Redesigning a minibinder against a bacterial acetyltransferase

The target was a bacterial GCN5 family acetyltransferase, possibly a single domain of it.

Target sequence: MTVSIRTATEADIPAIFDVRTSVRENHLSIRQLTEMGITSGTLREALHAHACIWVAEQEGRIVGFSMVDVEDACLFAAFVRPEQAGLGIGRRLVQRAEALLFAHHPSIWLETDGSSRATGFYERLGWVRTRELEGGDARFEKHRPCPGD

Starting minibinder sequence: LIGKVIKGGIITATLLASEYRDDHWFFRFRQPDGVEVVVPVPRKSPDEPVTEEDIAEALKPNARRSAGLHPR

The predicted pose of the binder on its target:
């Protein structure tokens, strides 16, 4: 079935949280997200300030999302339901996010679990591990492709 | 800084209060939706300076669980 990628609206926020809590690798509960300050209100405010979230939709169902923090040059989140893993959806969601970030910044970053499969995923997309962080996380960076390089 | 709106990554919130204890400053924020969050900034004494930038960095959710996100 065809998967489409589009910018999110406020109506998508419940589905975004459902996707975020559906994964086994890199899982966080609603309570853990709330403790970090990530709530429906947080996402609503981000959407009003900037169109910074994309959703992947299949047959009317949201199966993945990505989110950026444009001001901080950060790929904040990228998640796909486990049932749809391995279909290239994550790459498409990240590529949309990279396009927006690179429209504003020559260098962009993300942090993820340094021992997870996410590291290989981002490396295949051209991200470079630049720093090991406390708790087993790692920082990845990517530079805007330079014309004529 | 009490009453100032501070942006920490994707979070925008108003600083309500601060308290020093146990080798940390704790900053309490209120988000526009009414949800409160408390963030620690480690300091060996209350006399060590804490800037708005330090507080904004601590408010960022990516300080613990960032993009590509992994549960702890």
């Amino acid at each position: 079935m065809t998967v489409s990628i589009r910018t999110a609206t406020e109506a998508d926020i419940p589905a975004i949280f459902d996707v975020r809590t559906s994964v086994r690798e890199n899982h966080l509960s609603i309570r853990q997200l709330t403790e970090m300050g990530i709530t429906s209100g947080t996402l609503r405010e981000a959407l009003h300030a900037h169109a910074c979230i994309w959703v992947a939709e299949q047959e009317g169902r949201i199966v993945g999302f990505s989110m950026v923090d444009v001001e901080d040059a950060c790929l904040f989140a990228a998640f796909v339901r486990p049932e749809q893993a391995g279909l290239g959806i994550g790459r498409r969601l990240v590529q949309r996010a990279e396009a927006l970030l690179f429209a504003h910044h020559p260098s962009i970053w993300l942090e993820t679990d340094g021992s997870s499969r996410a590291t290989g995923f981002y490396e295949r997309l051209g991200w470079v591990r630049t720093r090991e962080l406390e708790g087993g996380d790692a920082r990845f960076e990517k530079h805007r492709p330079c014309p004529g390089d | 800084l009490i009453g100032k709106v501070i942006k920490g990554g994707i979070i925008t919130a108003t600083l309500l209060a601060s308290e020093y204890r146990d080798d940390h400053w704790f900053f309490r924020f209120r988000q526009p939706d009414g949800v409160e969050v408390v963030v620690p900034v480690p300091r060996k004494s209350p006399d060590e300076p804490v800037t708005e930038e330090d507080i904004a960095e601590a408010l960022k959710p990516n300080a613990r669980r960032s993009a590509g996100l992994h549960p702890r």

Nothing was measured in a lab: every structure and every change in binding described here was predicted by a model.

The first mutant, L69R, left predicted binding about the same. The binder's L69, in a loop near the end of the chain, had rested against target F79, whereas the arginine found no steady partner. The binder shifted, bringing its R64 to target M36 and its R65 into a salt bridge with target D137. Those contacts may have offset the lost one. The starting design was retained.

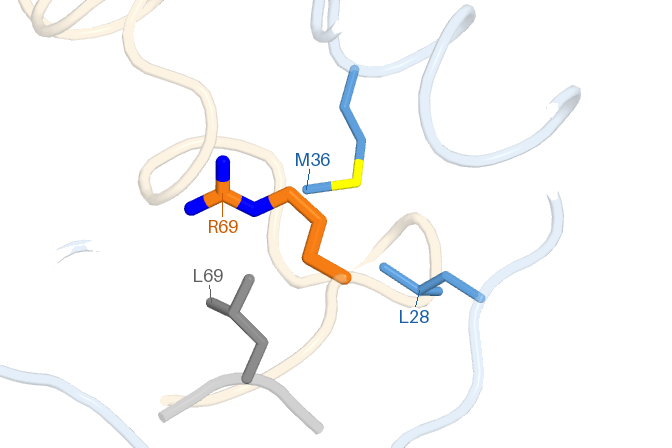
L69R near target L28 and M36, with the old binder laid onto the new pose, the old side chain in gray, the new one in orange and target residues in blue. The close-ups each come from a single predicted structure, whose polar contacts are dashed; a bond that most other predictions lack is treated as absent in the text.

With D33L, predicted binding was weaker. The binder's loop residue D33 had hydrogen-bonded to target T39 and touched target G41. A leucine side chain cannot form that bond, and it made no lasting contact. As the pose moved, binder Q31 and V35 also lost contacts with target T42 and T39, suggesting that the aspartate helped position its neighbors.

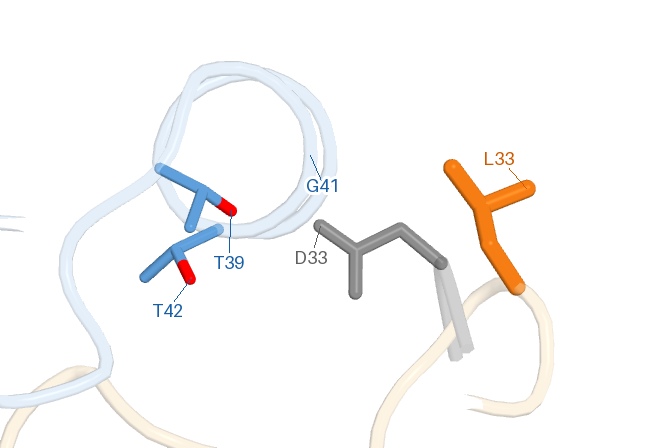
D33L beside target T39, G41 and T42.

I10H produced a large predicted loss. The binder's I10 had reached from a loop to target T42, M67, D69 and F76, with a backbone hydrogen bond to D69. The mutant could not be placed on the target with confidence. Histidine is more polar than isoleucine and probably suited the greasy methionine and phenylalanine poorly.

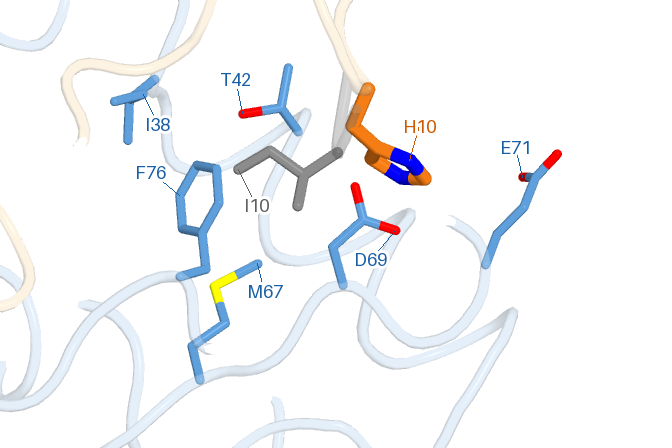
I10H among target T42, M67, D69 and F76.

Serine at the same position, I10S, also made predicted binding much weaker, and no reliable complex emerged. Being small and polar, serine would presumably leave bare the hydrophobic surface that isoleucine had covered.

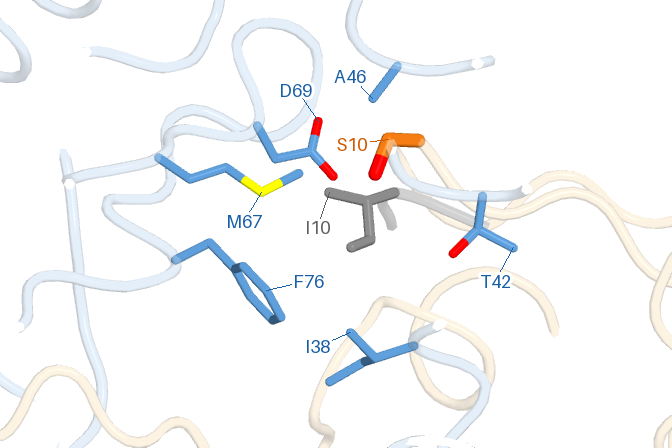
I10S with target I38, T42, M67 and F76.

The pair K7A and G9R gave a large predicted loss. K7, on the binder's first strand, had formed salt bridges with target D69 and E71, while binder G9 only grazed D69. The mutant's placement was uncertain. Removing the lysine's charge or crowding a flexible glycine loop could each have done harm, but the pair did not separate them.

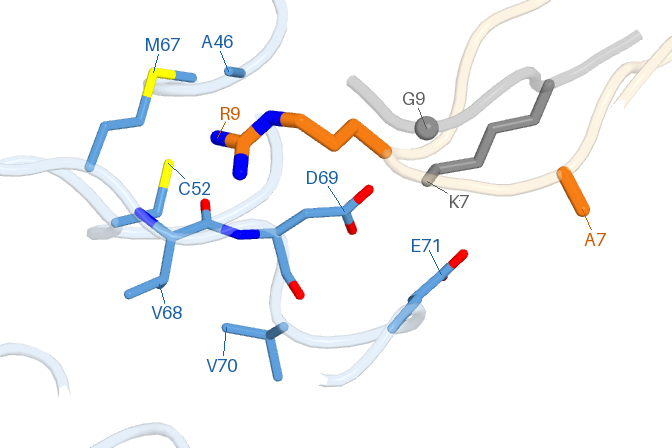
K7A and G9R laid onto the earlier design's pose, near target M67, D69 and E71.

I10F made little difference to predicted binding. The phenylalanine kept the contacts with target M67 and F76 and the backbone bond to D69, and also reached target L43 and A46. The binder shifted, gaining some contacts while its Q31 let go of target G37 and T42. The site seemed to tolerate a larger side chain if it was hydrophobic, but isoleucine stayed.

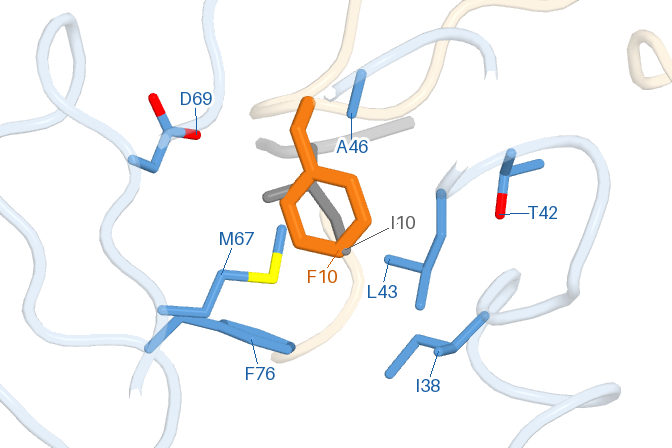
I10F among target L43, A46, M67 and F76.

Predicted binding was essentially unchanged by P71K. In this pose, neither proline nor lysine at that spot in the binder's tail held on to the target, so the added charge had no evident partner.

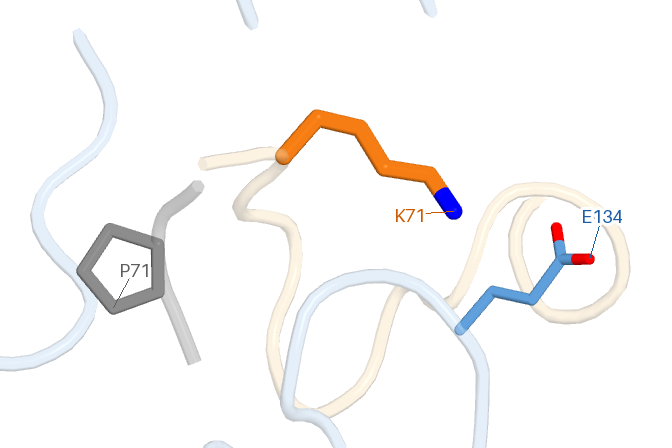
P71K and target E134, with the old binder laid onto the new pose.

P32E was likewise about neutral for predicted binding. The binder's loop proline had only brushed target E45, and the glutamate put a second negative charge close to it. The pose shifted, but any repulsion carried no clear cost.

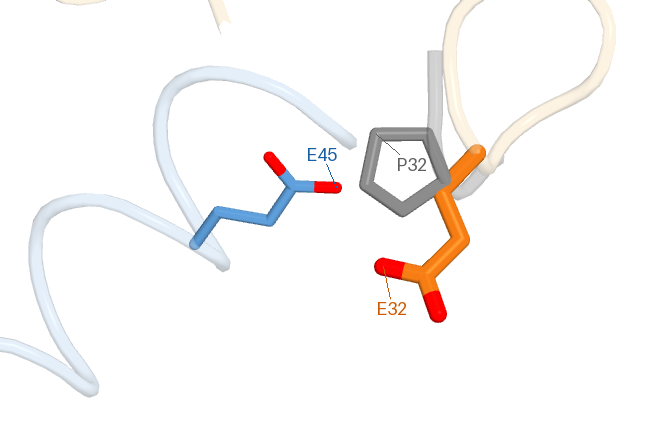
P32E next to target E45.

The mutant P71Q brought neither a predicted gain nor a loss. Where proline had lacked a steady contact, glutamine just skimmed target R117, apparently too lightly to matter. The starting sequence was still the best design so far.

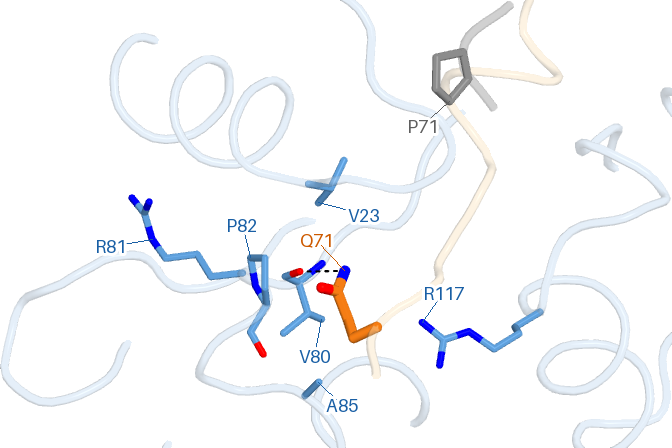
P71Q near target V80, A85 and R117, with the old binder laid onto the new pose.

With P61R, predicted binding was stronger, and this became the best design so far. P61, in the binder's helix, had leaned on target I38 and F76, yet the arginine hardly reached target E111. The benefit seemed to come from a shift in pose: binder N62 hydrogen-bonded to the backbone of target E35, and binder R64 lay against target W109 and formed a salt bridge with E111. Binder I10 lost its backbone bond to target D69. Proline constrains a helix, so removing it may have allowed the rearrangement.

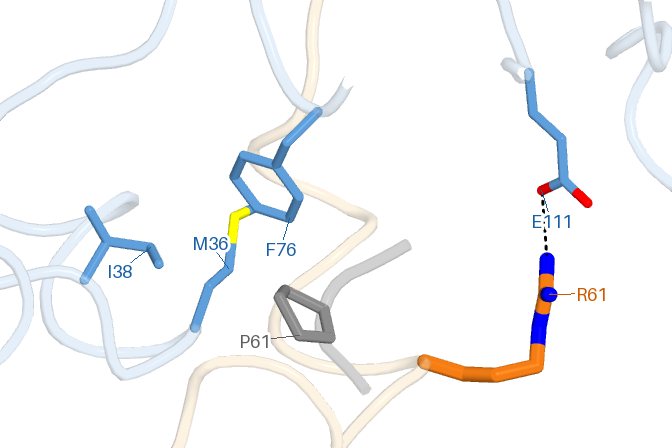
P61R with target M36, I38, F76 and E111.

Adding N62L and R64Y to that design led to a predicted loss. In the binder's helix, L62 met target M36 and Y64 met target C74, F76 and W109, but the hydrogen bond to target E35 and the salt bridge to E111 were gone. So were backbone bonds from binder A67 and G68. The new packing apparently did not repay the lost polar contacts, though neither substitution could be blamed alone.

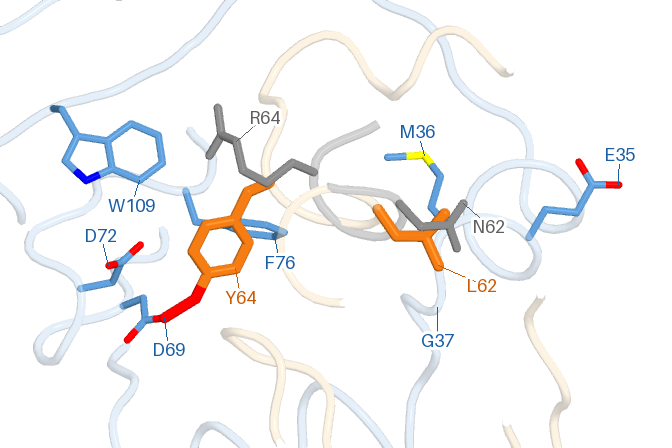
N62L and R64Y near target E35, M36, F76 and W109.

L69R, now made alongside P61R, gave a predicted gain and was carried forward. In the altered pose, binder L69 already sat among target L75, A77, A78, L110, T112 and Y122. Arginine kept much of that packing and added hydrogen bonds to the backbone of target L75, F76 and E111, while binder H70 reached target A118. Arginine's greasy stem and hydrogen-donating tip plausibly suited this site. Its different surroundings may explain why the same substitution had earlier been neutral.

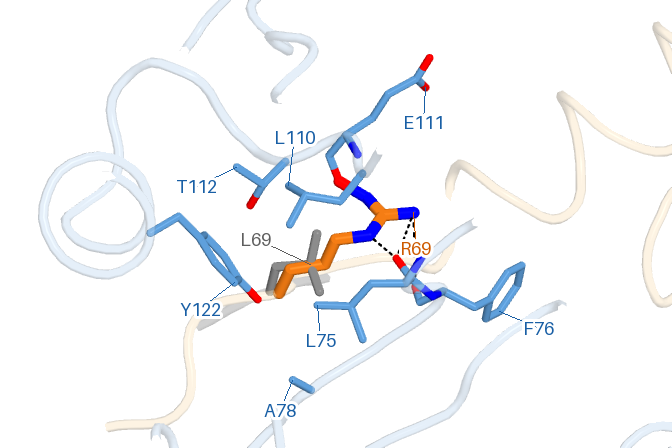
L69R among target L75, F76, E111 and Y122.

Predicted binding was much weaker with A67F and P71M. The binder's helical A67 had only grazed target F76 and F79, whereas phenylalanine pressed into a broad patch including target F17, I38, F65 and F76. Binder M71 lay by target V23, E25 and F79, away from proline's partners G90 and F121. The binder moved, and its I11, Q31 and D33 lost contacts around target G37 and G41. Extensive local packing may have come at the expense of the overall fit.

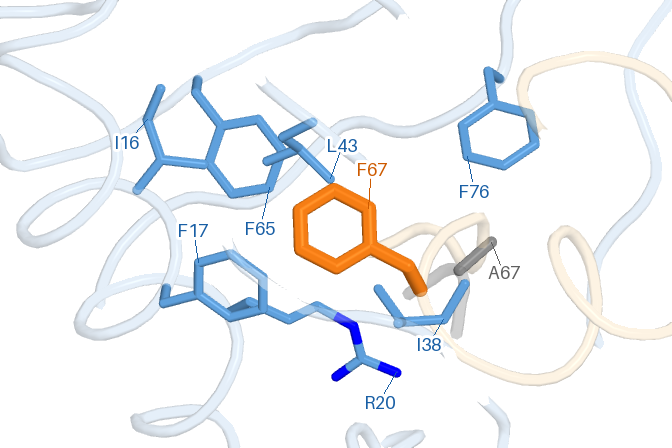
A67F among target F17, I38, F65 and F76, with the old binder laid onto the new pose.

Combining I10P with R69N caused a large predicted loss. No dependable pose was found once the binder lacked both the isoleucine covering target M67 and F76 and the arginine bonding to the target's backbone. Proline could have distorted the loop, and asparagine may have been too short, but their shares were unknown.

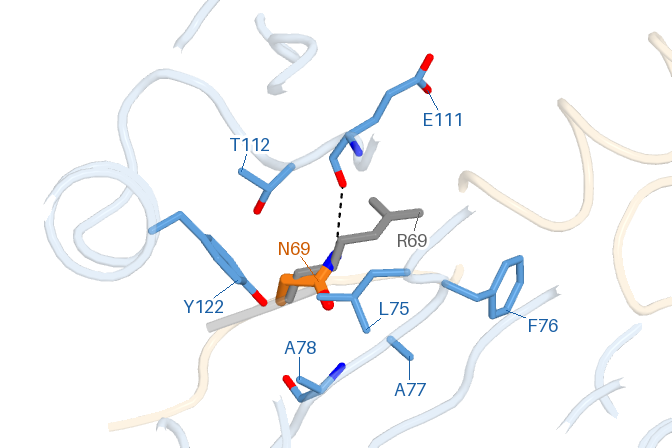
R69N with target L75, F76, E111 and Y122.

After P71L, predicted binding stayed roughly level. Leucine touched target A78 and F121, as proline had, and traded target G90 for F79. Binder R69 lost its bonds to the backbone of target L75 and F76 and picked up target N26. This looked like an even exchange, and the proline was kept.

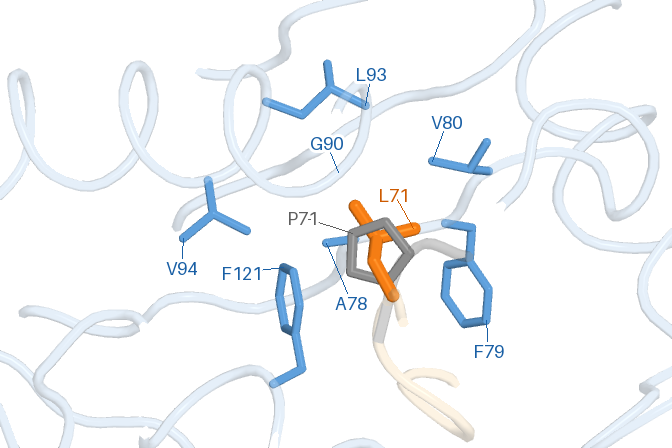
P71L near target A78, F79, G90 and F121.

G68L weakened predicted binding sharply. The glycine, just past the binder's helix, had lightly touched target R20, N26, A78 and F79, and leucine's contacts were similarly faint, so they did not explain the result. Glycine can adopt backbone angles that are difficult for leucine, which may have mattered at this turn.

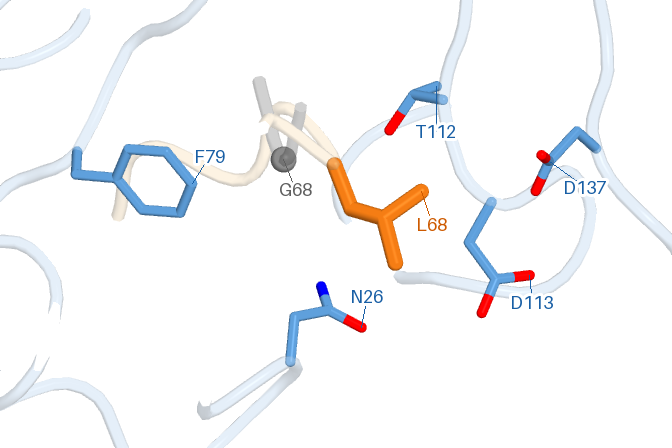
G68L with target N26, F79, T112 and D113.

Together, I11A and K60R brought a large predicted loss. I11, on the binder's second strand, had sat against target G37 and T42, and the helical K60 had formed a salt bridge with target D72. The mutant had no trustworthy placement. Alanine offers less packing surface, while arginine keeps the charge but changes its geometry, and either could have contributed.

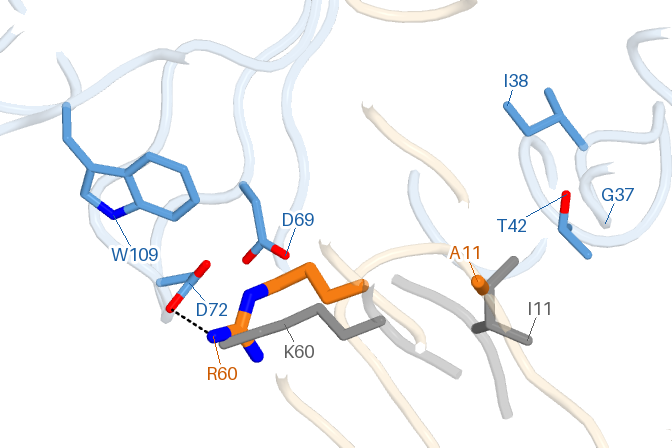
I11A and K60R near target G37, T42 and D72.

I10L with F29L made predicted binding stronger, and both were kept. Binder L10 still covered target M67, D69 and F76, though no longer T42. Position 29, on the binder's third strand, had no steady target contact before or after. Binder N62 gained packing against target M36, while binder K60 and R69 each gave up some contact. These small changes did not clearly explain the gain, which could have come from either substitution or both.

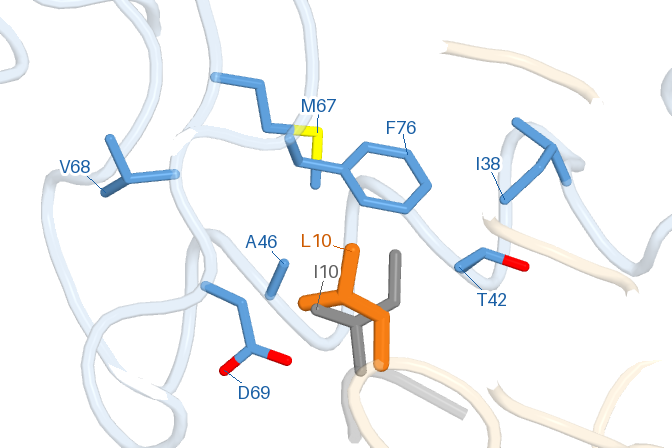
I10L among target T42, M67, D69 and F76.

That mutant was the best design overall. It carried I10L, F29L, P61R and L69R, with a confidently modelled interface and much stronger predicted binding than the start.

Final sequence: LIGKVIKGGLITATLLASEYRDDHWFFRLRQPDGVEVVVPVPRKSPDEPVTEEDIAEALKRNARRSAGRHPR

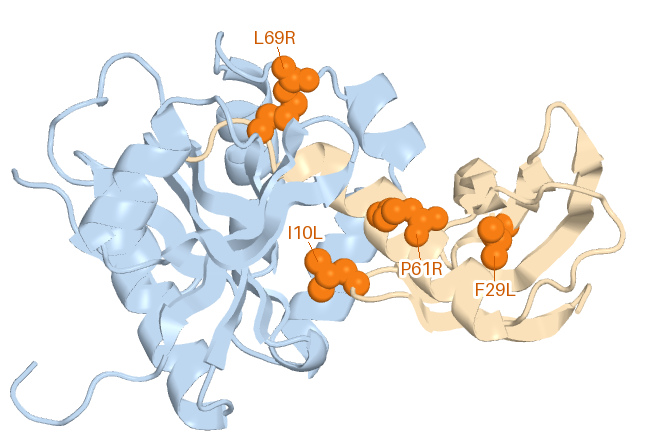
The whole final complex, with the target in pale blue, the binder in pale orange and the side chains that differ from the start as orange spheres.

Against this target, the predictions favored a sizeable hydrophobic side chain at binder position 10, covering target M67 and F76. Isoleucine, phenylalanine and leucine all served. They also favored keeping binder I11, Q31, D33 and V35 along the target's stretch from T34 to T42, with a hydrogen-bond acceptor at position 33 for target T39.

In the binder's helix, the favored pattern was arginine in place of proline at 61, a polar N62 for the backbone of target E35, and positive K60 and R64 facing target D72 and E111. Beyond the helix, glycine was preferred at 68. Arginine helped at 69 only after P61R, and its exact partners were uncertain, since in the final complex it simply rested against target N26. Position 71 tolerated varied side chains.

The predictions argued against histidine or serine at binder position 10 and against leucine at 33 or 68. Less directly, the paired substitutions warned against disturbing K7 and G9 or I11 and K60, and against adding bulky, greasy groups to the helix at the cost of its polar contacts or the binder's overall fit.